The target is an AMP-activated protein kinase glycogen-binding domain-containing protein from Planctomycetota, or one domain of it: MAMKIEEISEPIRVLADCTGGKVTPVRFRWGPRTYVIDAVNGQWTDRSGDTYALHYSVQVGDETYYIHFAAGDVQWWLDRVVLEG

The starting binder is an antibody Fv: VH: QVQLVESGGGVVRPGRSLRLSCAASGFTFSDYSMNWVRQAPGKGLEWVAYIDTDGSKKYYRDSVKGRFTISRDDSKNTLYLQMNSLRTEDTAVYYCARGVDFMTVDGEFAVLLDVWGLGTTVTVSS VL: DIVMTQSPLSLSVTPGEPASISCRSSQSVQDSDGYSFLDWYLQKPGHSPQLLIYLNFTRASGVPDRFSGSGSGTEYTLKISRVEAEDVGVYYCMQSAQYPPTFGQGTKLEIK

In silico complex, binder last:
């Protein structure tokens, strides 16, 4: 059974937990729907030129969403969704 | 075992002072904002004061502003509430509560009280 | 200050039956992104409050799925699909969308 990946590249609005000085996404809104993040599966920082991005792979139900914060734009993005087939 | 245990309550006359303490265990105290919430006898819950993780932001309900001071000592895992010029309307059970702070890129801020202590009773009567 | 008004203030429920508690705010408790900063707490007799539901509809750890929250803007509802004896106590809604955080006056739930 193959995983299905949908490339999205759309802005989203993220609510984050600020415990311990960390930025941990707990929800995001994409269009009219609110997505509740069950777990952060991974995170990493990507540096490009004089800016950086904080990347997260997050679990929402049976699906994995890849989101990132682009520091230069002060903007969160939904990059892609991995669906179970 | 995340736990919060308040102490320092008692019976005092109006105009006197009390200092409440809240001992925290089972979590990294310095990572969390902390709150005091009170409950007058037979009444509902009333938020009293907030302190953020590094103590740089402190907020108080208007009725206690200038009389109460919230503080924290992270080396002792302890939250404090100094209560001066006590009034009869300050009579309540006082709870400490651990805060989880949420924010957005617009800087909007909200607090969730995810762990509550056992409470300590303050009675102010003449 | 945002005034939180709960109804009913008291209810008596036969075990196994549903219960519904509403909470209305004097102003919207949604932020500019549409997130509702509305939480529910339960205070069981003789105990301190405990978190049940946060951010409108997310259950706190260990809270049974018979508890659910919903609502938007100024009107929010806590539902219990099948009331059990352990659900007895006083339920409070709280907003933290605006300083200062404020609670509703409480709803006492009893078993018939």
């Amino acid at each position: 059974m193959a995983m299905k990946i949908e490339e999205i590249s759309e802005p989203i609005r993220v609510l984050a937990d600020c415990t311990g000085g960390k930025v941990t996404p707990v929800r995001f809104r994409w269009g009219p729907r609110t997505y509740v993040i069950d777990a952060v599966n991974g995170q990493w920082t990507d540096r490009s030129g004089d800016t950086y991005a904080l990347h997260y792979s997050v679990q929402v139900g049976d699906e994995t969403y890849y989101i990132h914060f682009a520091a230069g734009d002060v903007q969160w993005w939904l990059d892609r969704v991995v669906l179970e087939g | 075992q995340v736990q919060l245990v308040e102490s320092g309550g008692g019976v005092v006359r109006p105009g006197r002072s009390l200092r409440l303490s809240c001992a925290a265990s089972g979590f990294t105290f310095s990572d969390y904002s902390m709150n005091w919430v009170r409950q007058a006898p037979g009444k509902g819950l009333e938020w009293v004061a907030y302190i953020d993780t590094d103590g740089s932001k402190k907020y108080y309900r208007d009725s206690v502003k200038g009389r109460f001071t919230i503080s924290r000592d992270d080396s002792k895992n302890t939250l404090y509430l100094q209560m001066n010029s006590l009034r009869t309307e300050d009579t309540a059970v006082y709870y400490c509560a651990r805060g989880v702070d949420f924010m957005t890129v617009d800087g909007e801020f909200a607090v969730l009280l995810d762990v509550w202590g056992l409470g300590t009773t303050v009675t102010v009567s003449s | 200050d945002i005034v939180m008004t709960q109804s009913p203030l008291s209810l008596s429920v036969t075990p196994g039956e549903p219960a519904s508690i509403s909470c209305r705010s004097s102003q919207s408790v949604q932020d500019s992104d549409g997130y509702s900063f509305l939480d529910w707490y339960l205070q069981k007799p003789g105990h301190s409050p405990q978190l049940l539901i946060y951010l409108n509809f997310t259950r706190a750890s260990g809270v049974p799925d018979r508890f659910s929250g919903s609502g938007s803007g100024t009107e929010y509802t806590l539902k219990i699909s099948r009331v059990e004896a352990e659900d007895v106590g006083v339920y409070y809604c709280m907003q933290s969308a605006q300083y200062p955080p404020t609670f509703g006056q409480g709803t006492k739930l009893e078993i018939k």

The site centers on target strand residues R13 to D17 and V26 to R29, with the loop C18 to G20. Binder residues carry HC (heavy chain) or LC (light chain) and are numbered sequentially along each chain; unprefixed residues are the target's. Each mutant is compared with the reference, the best design so far. All structures and binding effects are computed estimates awaiting experimental confirmation.

Problem: LC Y35 lies against L15, R27, F28 and R29 and hydrogen-bonds to the backbone of R13 and R29. Does LC Y35P gain or lose predicted affinity?

Solution: It loses predicted affinity. The complex cannot be placed reliably, but proline removes the ring and may distort the loop.

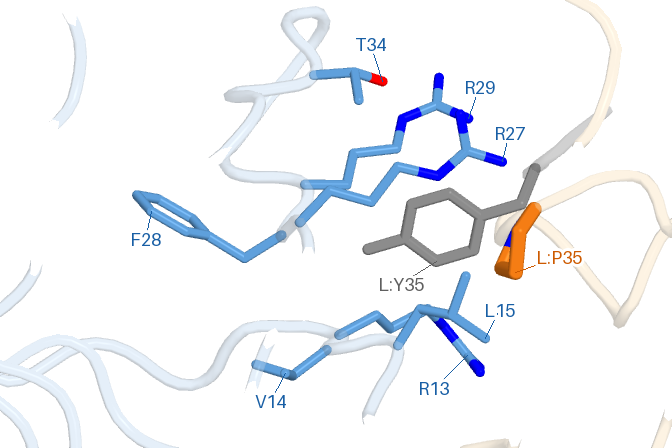
LC Y35P, old side chain gray and new orange, with target residues including R13, L15 and R29 in blue. Dashes in these pictures mark polar contacts in a single prediction; only those that persist from model to model count as bonds in the text.

Problem: Is LC Y35L, which puts a branched aliphatic group at the same spot, predicted to bind worse than the reference?

Solution: Yes, far worse in the model. No dependable pose emerges, suggesting that hydrophobicity alone is insufficient here.

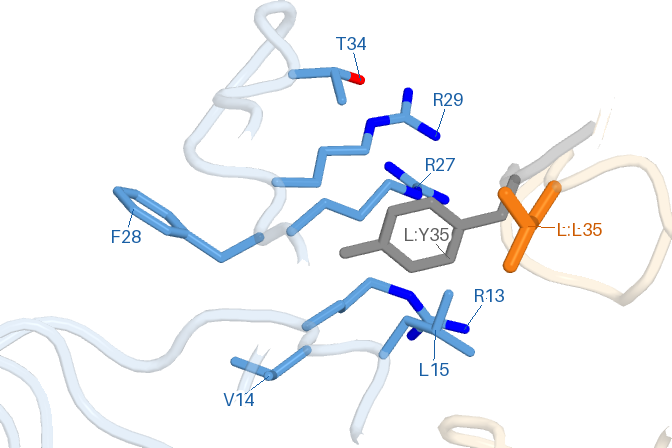
LC Y35L beside target L15, R27 and F28.

Problem: Does replacing that tyrosine with a larger ring, LC Y35W, tighten or loosen the modelled complex?

Solution: Neither; predicted binding is about the same, and tyrosine stays. Tryptophan adds packing against R13, V14 and T34 but loses the hydrogen bonds. HC V105 also leaves F69 and V74, and HC D106 loses its salt bridge to R13, so gains and losses may cancel.

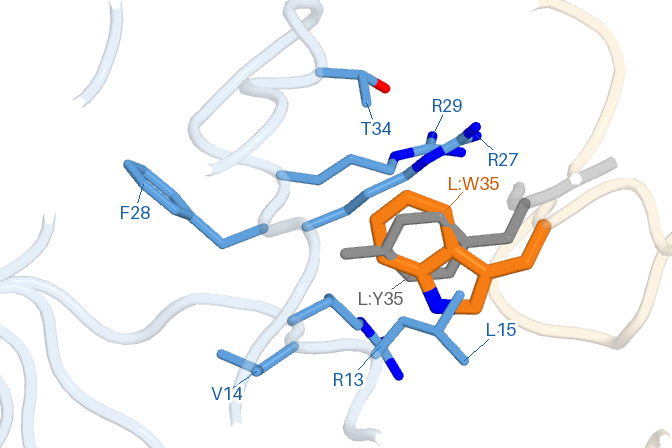
LC Y35W beside target R13, V14 and T34.

Problem: HC Y32 rests on T19. Does HC Y32G gain or lose predicted affinity?

Solution: Predicted affinity falls sharply, and the pose is uncertain. Glycine leaves no side chain to cover T19 and may make CDR-H1 too flexible.

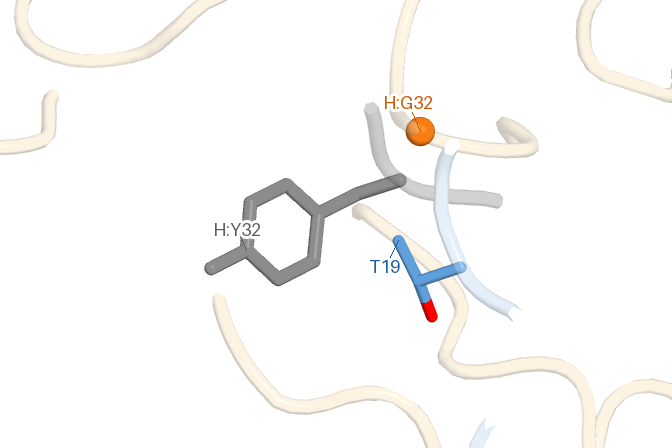
HC Y32G beside target T19.

Problem: LC G34 only grazes R29. Is LC G34K predicted to bind worse than the reference?

Solution: Yes, far worse in the model, with no reliable structure to inspect. Lysine might repel R29, or the loop may need a backbone shape that favors glycine.

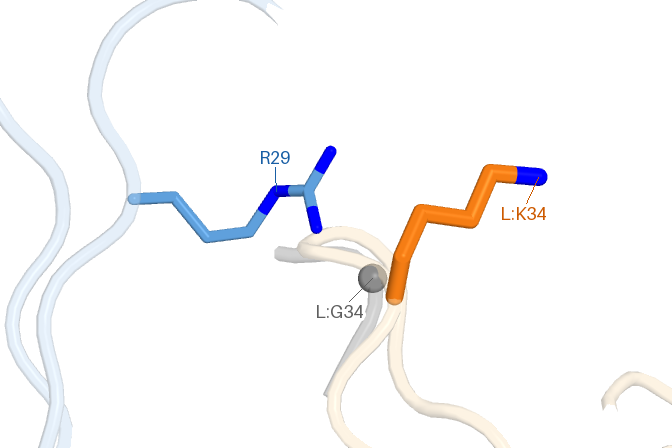
LC G34K beside target R29.

Problem: HC V100 makes only glancing contact with D17 and T19. Does HC V100R tighten or loosen the modelled complex?

Solution: It tightens the modelled complex and becomes the reference. Arginine forms a salt bridge with D17, probably helping because it has the reach and charge that valine lacks.

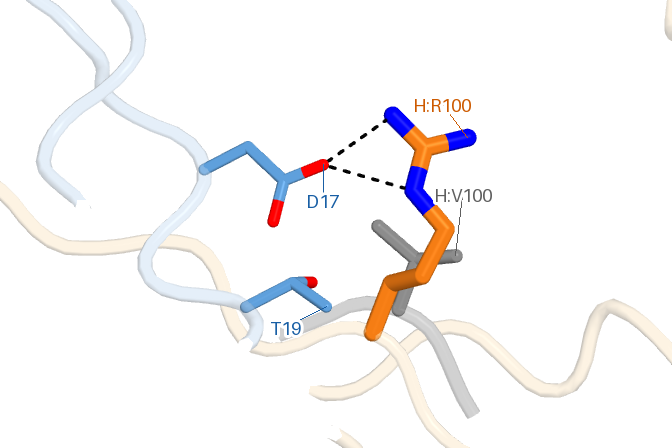
HC V100R beside target D17 and T19.

Problem: LC Y35F removes the hydroxyl that bonds to the backbone of R13 and R29. Does it gain or lose predicted affinity?

Solution: It gains predicted affinity and is carried forward. Phenylalanine keeps tyrosine's packing and adds R13, V14 and T34. A plain ring may settle better between these strands, without tryptophan's bulk.

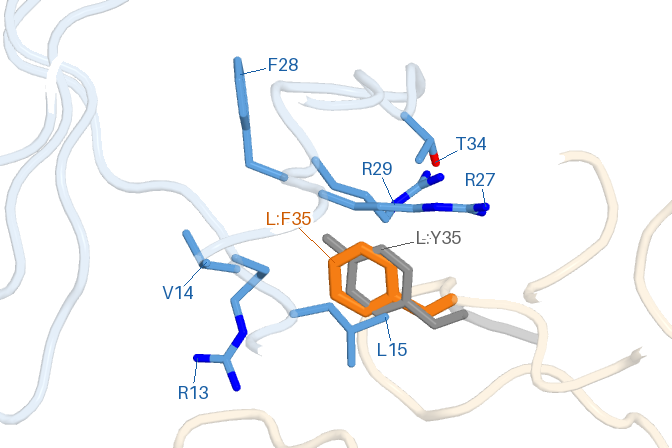
LC Y35F beside target R13, V14, L15 and R29.

Problem: In the reference, LC Y54 just brushes R27, while LC F57 lies against R27 and V36. Is LC Y54Q + LC F57W predicted to bind worse?

Solution: Yes, computed binding is worse. LC Q54 still only brushes R27, and LC W57 keeps V36 but trades R27 for T34. Losing a ring against arginine may matter, though neither mutation is tested alone.

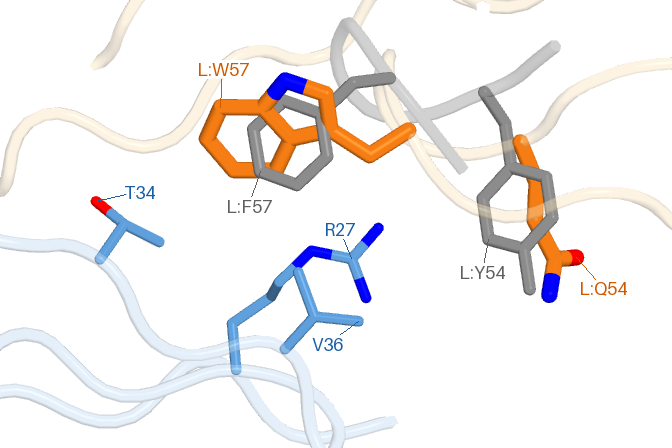
LC Y54Q + LC F57W beside target R27, T34 and V36.

Problem: HC R100 pairs with D17, while LC L55 contacts L15 and R27 and makes a backbone hydrogen bond to R27. Does HC R100Y + LC L55W tighten or loosen the modelled complex?

Solution: It loosens the modelled complex greatly. HC Y100 touches D17 and T19 without a salt bridge, LC W55 trades R27 for V26, and LC F35 loses R13, V14 and F28. New R13 contacts from HC V105 and LC S32 apparently cannot compensate. Lost charge pairing and added bulk could both contribute.

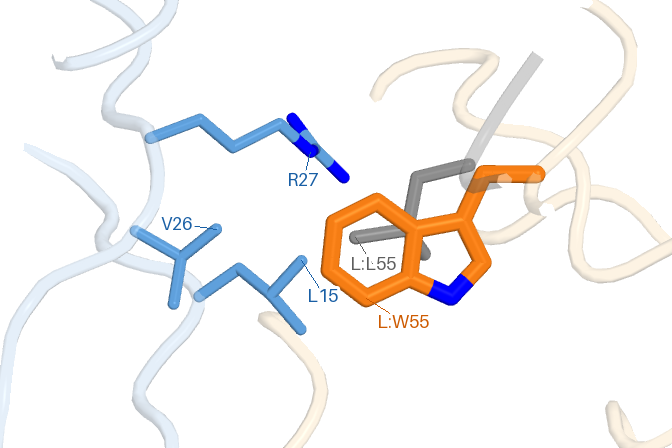
LC L55W beside target L15, V26 and R27.

Problem: HC Y32 touches T19, LC F37 touches L15, and HC D106 has no stable partner in this reference. Does HC Y32L + HC D106W + LC F37V gain or lose predicted affinity?

Solution: It loses predicted affinity. HC L32 still meets T19, HC W106 finds no lasting contact, and LC V37 falls short of L15. Uncovering L15 is a plausible cause, but the effects cannot be separated.

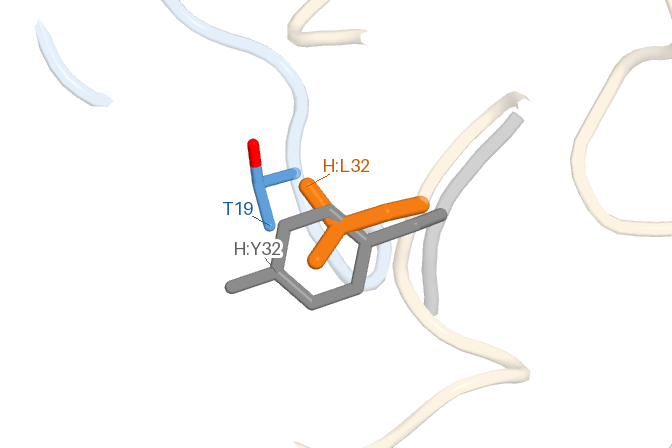
HC Y32L beside target T19.

Problem: HC M103 pairs backbone to backbone with A16 and leans on C18. Is HC M103E predicted to bind worse than the reference?

Solution: Yes, computed binding is much worse. Glutamate loses both interactions and merely skims L15 and A16. Its negative charge may be unwelcome near D17.

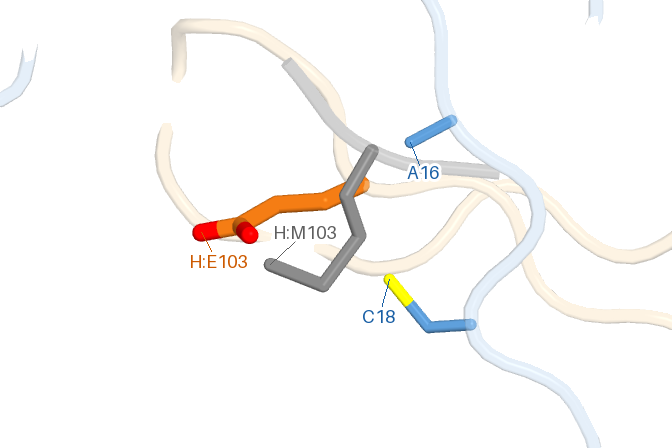
HC M103E beside target A16 and C18.

Problem: LC F35 nestles among R13 to L15, R27 to R29, and T34. Does LC F35M tighten or loosen the modelled complex?

Solution: It loosens the modelled complex severely. Methionine retains only L15 and R27, and LC L55 stops packing against R27, although HC V105 gains R13. Together with the earlier mutants, this points to a need for a flat aromatic ring.

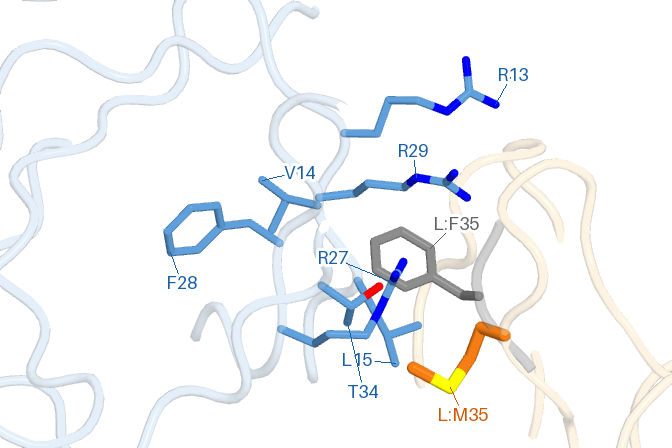
LC F35M beside target L15, R27 and F28.

Problem: LC D33 packs and forms a salt bridge with R13 and has a backbone hydrogen bond to R29. LC F37 touches L15, and HC D106 lacks a steady partner. Does HC D106W + LC D33Y + LC F37W gain or lose predicted affinity?

Solution: It loses much predicted affinity. LC Y33 keeps the packing and backbone bond but not the salt bridge. LC W37 still meets L15, HC W106 grazes V74, and LC F35 loses R13 and R27. The missing charge or crowding by larger rings may be responsible.

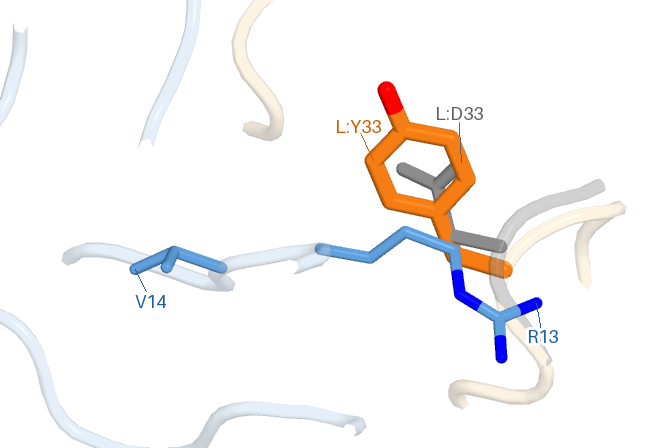
LC D33Y beside target R13 and V14.

Problem: HC R100 pairs with D17, and LC F57 covers R27 and V36. Is HC R100V + LC F57P predicted to bind worse than the reference?

Solution: Yes, far worse in the model, which yields no trustworthy pose. Valine undoes an earlier gain, and proline may add harm by removing a ring and constraining CDR-L2.

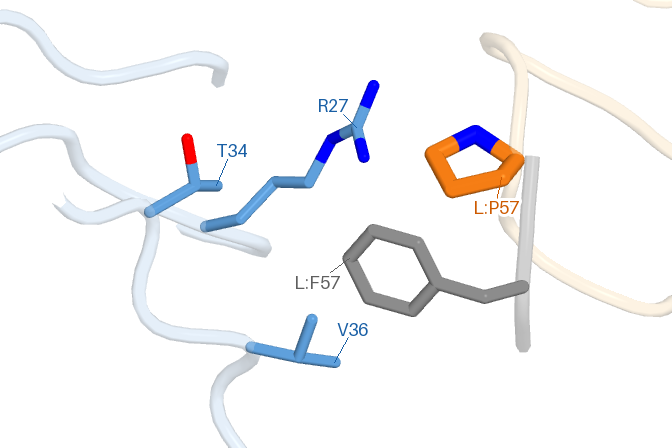
LC F57P beside target R27, T34 and V36.

Problem: HC D101 and HC M103 pair backbone to backbone with C18 and A16, respectively. HC M103 also leans on C18, and LC T58 hydrogen-bonds to R27. Does HC D101V + HC M103K + LC T58S tighten or loosen the modelled complex?

Solution: It tightens the modelled complex, and all three mutations enter the reference. Those contacts survive, HC V101 adds a backbone hydrogen bond to T19, and HC R100 now rests on T19, although HC F102 leaves V26. A more positive CDR-H3 may suit the area around D17, consistent with HC M103E, but no single mutation can take the credit.

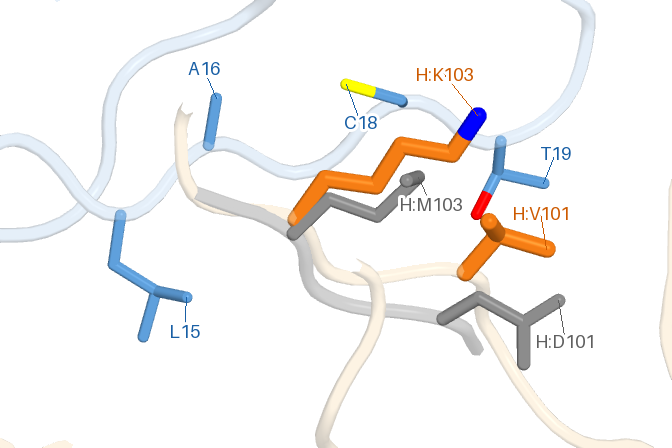
HC D101V + HC M103K beside target L15, A16, C18 and T19.

Problem: Neither LC S32 nor LC S36 contacts the target consistently. Does LC S32K + LC S36N gain or lose predicted affinity?

Solution: It gains predicted affinity, and both mutations are kept. LC K32 sits near the like-charged R13, LC N36 has no steady partner, and HC V101 gains packing against T19. These contacts do not readily explain the gain.

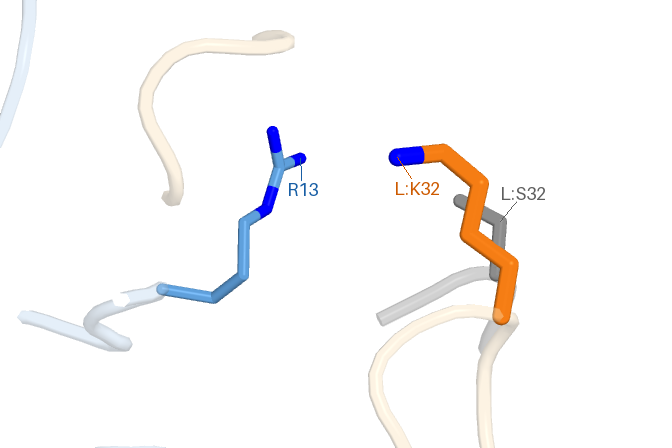
LC S32K beside target R13.

The best design carries HC V100R + HC D101V + HC M103K + LC S32K + LC Y35F + LC S36N + LC T58S. Its interface is confidently modelled, and it is predicted to bind far better than the start.

Its sequence is: VH: QVQLVESGGGVVRPGRSLRLSCAASGFTFSDYSMNWVRQAPGKGLEWVAYIDTDGSKKYYRDSVKGRFTISRDDSKNTLYLQMNSLRTEDTAVYYCARGRVFKTVDGEFAVLLDVWGLGTTVTVSS VL: DIVMTQSPLSLSVTPGEPASISCRSSQSVQDKDGFNFLDWYLQKPGHSPQLLIYLNFSRASGVPDRFSGSGSGTEYTLKISRVEAEDVGVYYCMQSAQYPPTFGQGTKLEIK

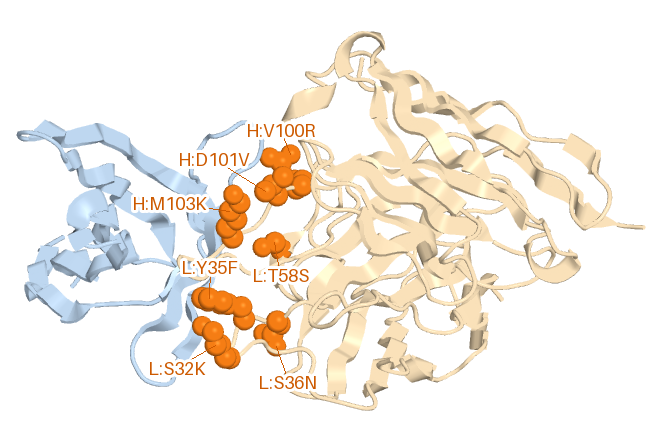
The whole final complex, target pale blue and binder pale orange, with side chains that differ from the start as orange spheres.

On the light chain, the predictions favor an aromatic ring at LC 35, best of all phenylalanine, against the strands bearing L15 and R27. Combined mutants suggest, less directly, keeping acidic LC D33 for R13, LC F37 and LC L55 over L15, and LC F57 at V36. Serine or threonine at LC 58 can hydrogen-bond to R27.

On the heavy chain, they favor arginine at HC 100 for D17, a side chain at HC 32 that covers T19, and backbone pairing from HC 101 and HC 103 to C18 and A16. Valine and lysine, respectively, preserve that pairing, with HC F102 between them resting on L15 and D17.

The predictions argue against nonaromatic residues at LC 35, glycine at HC 32, lysine at LC 34 and glutamate at HC 103. Tryptophan at LC 37, LC 55, LC 57 or HC 106 and proline at LC 57 also warrant caution, though each appears only alongside other mutations.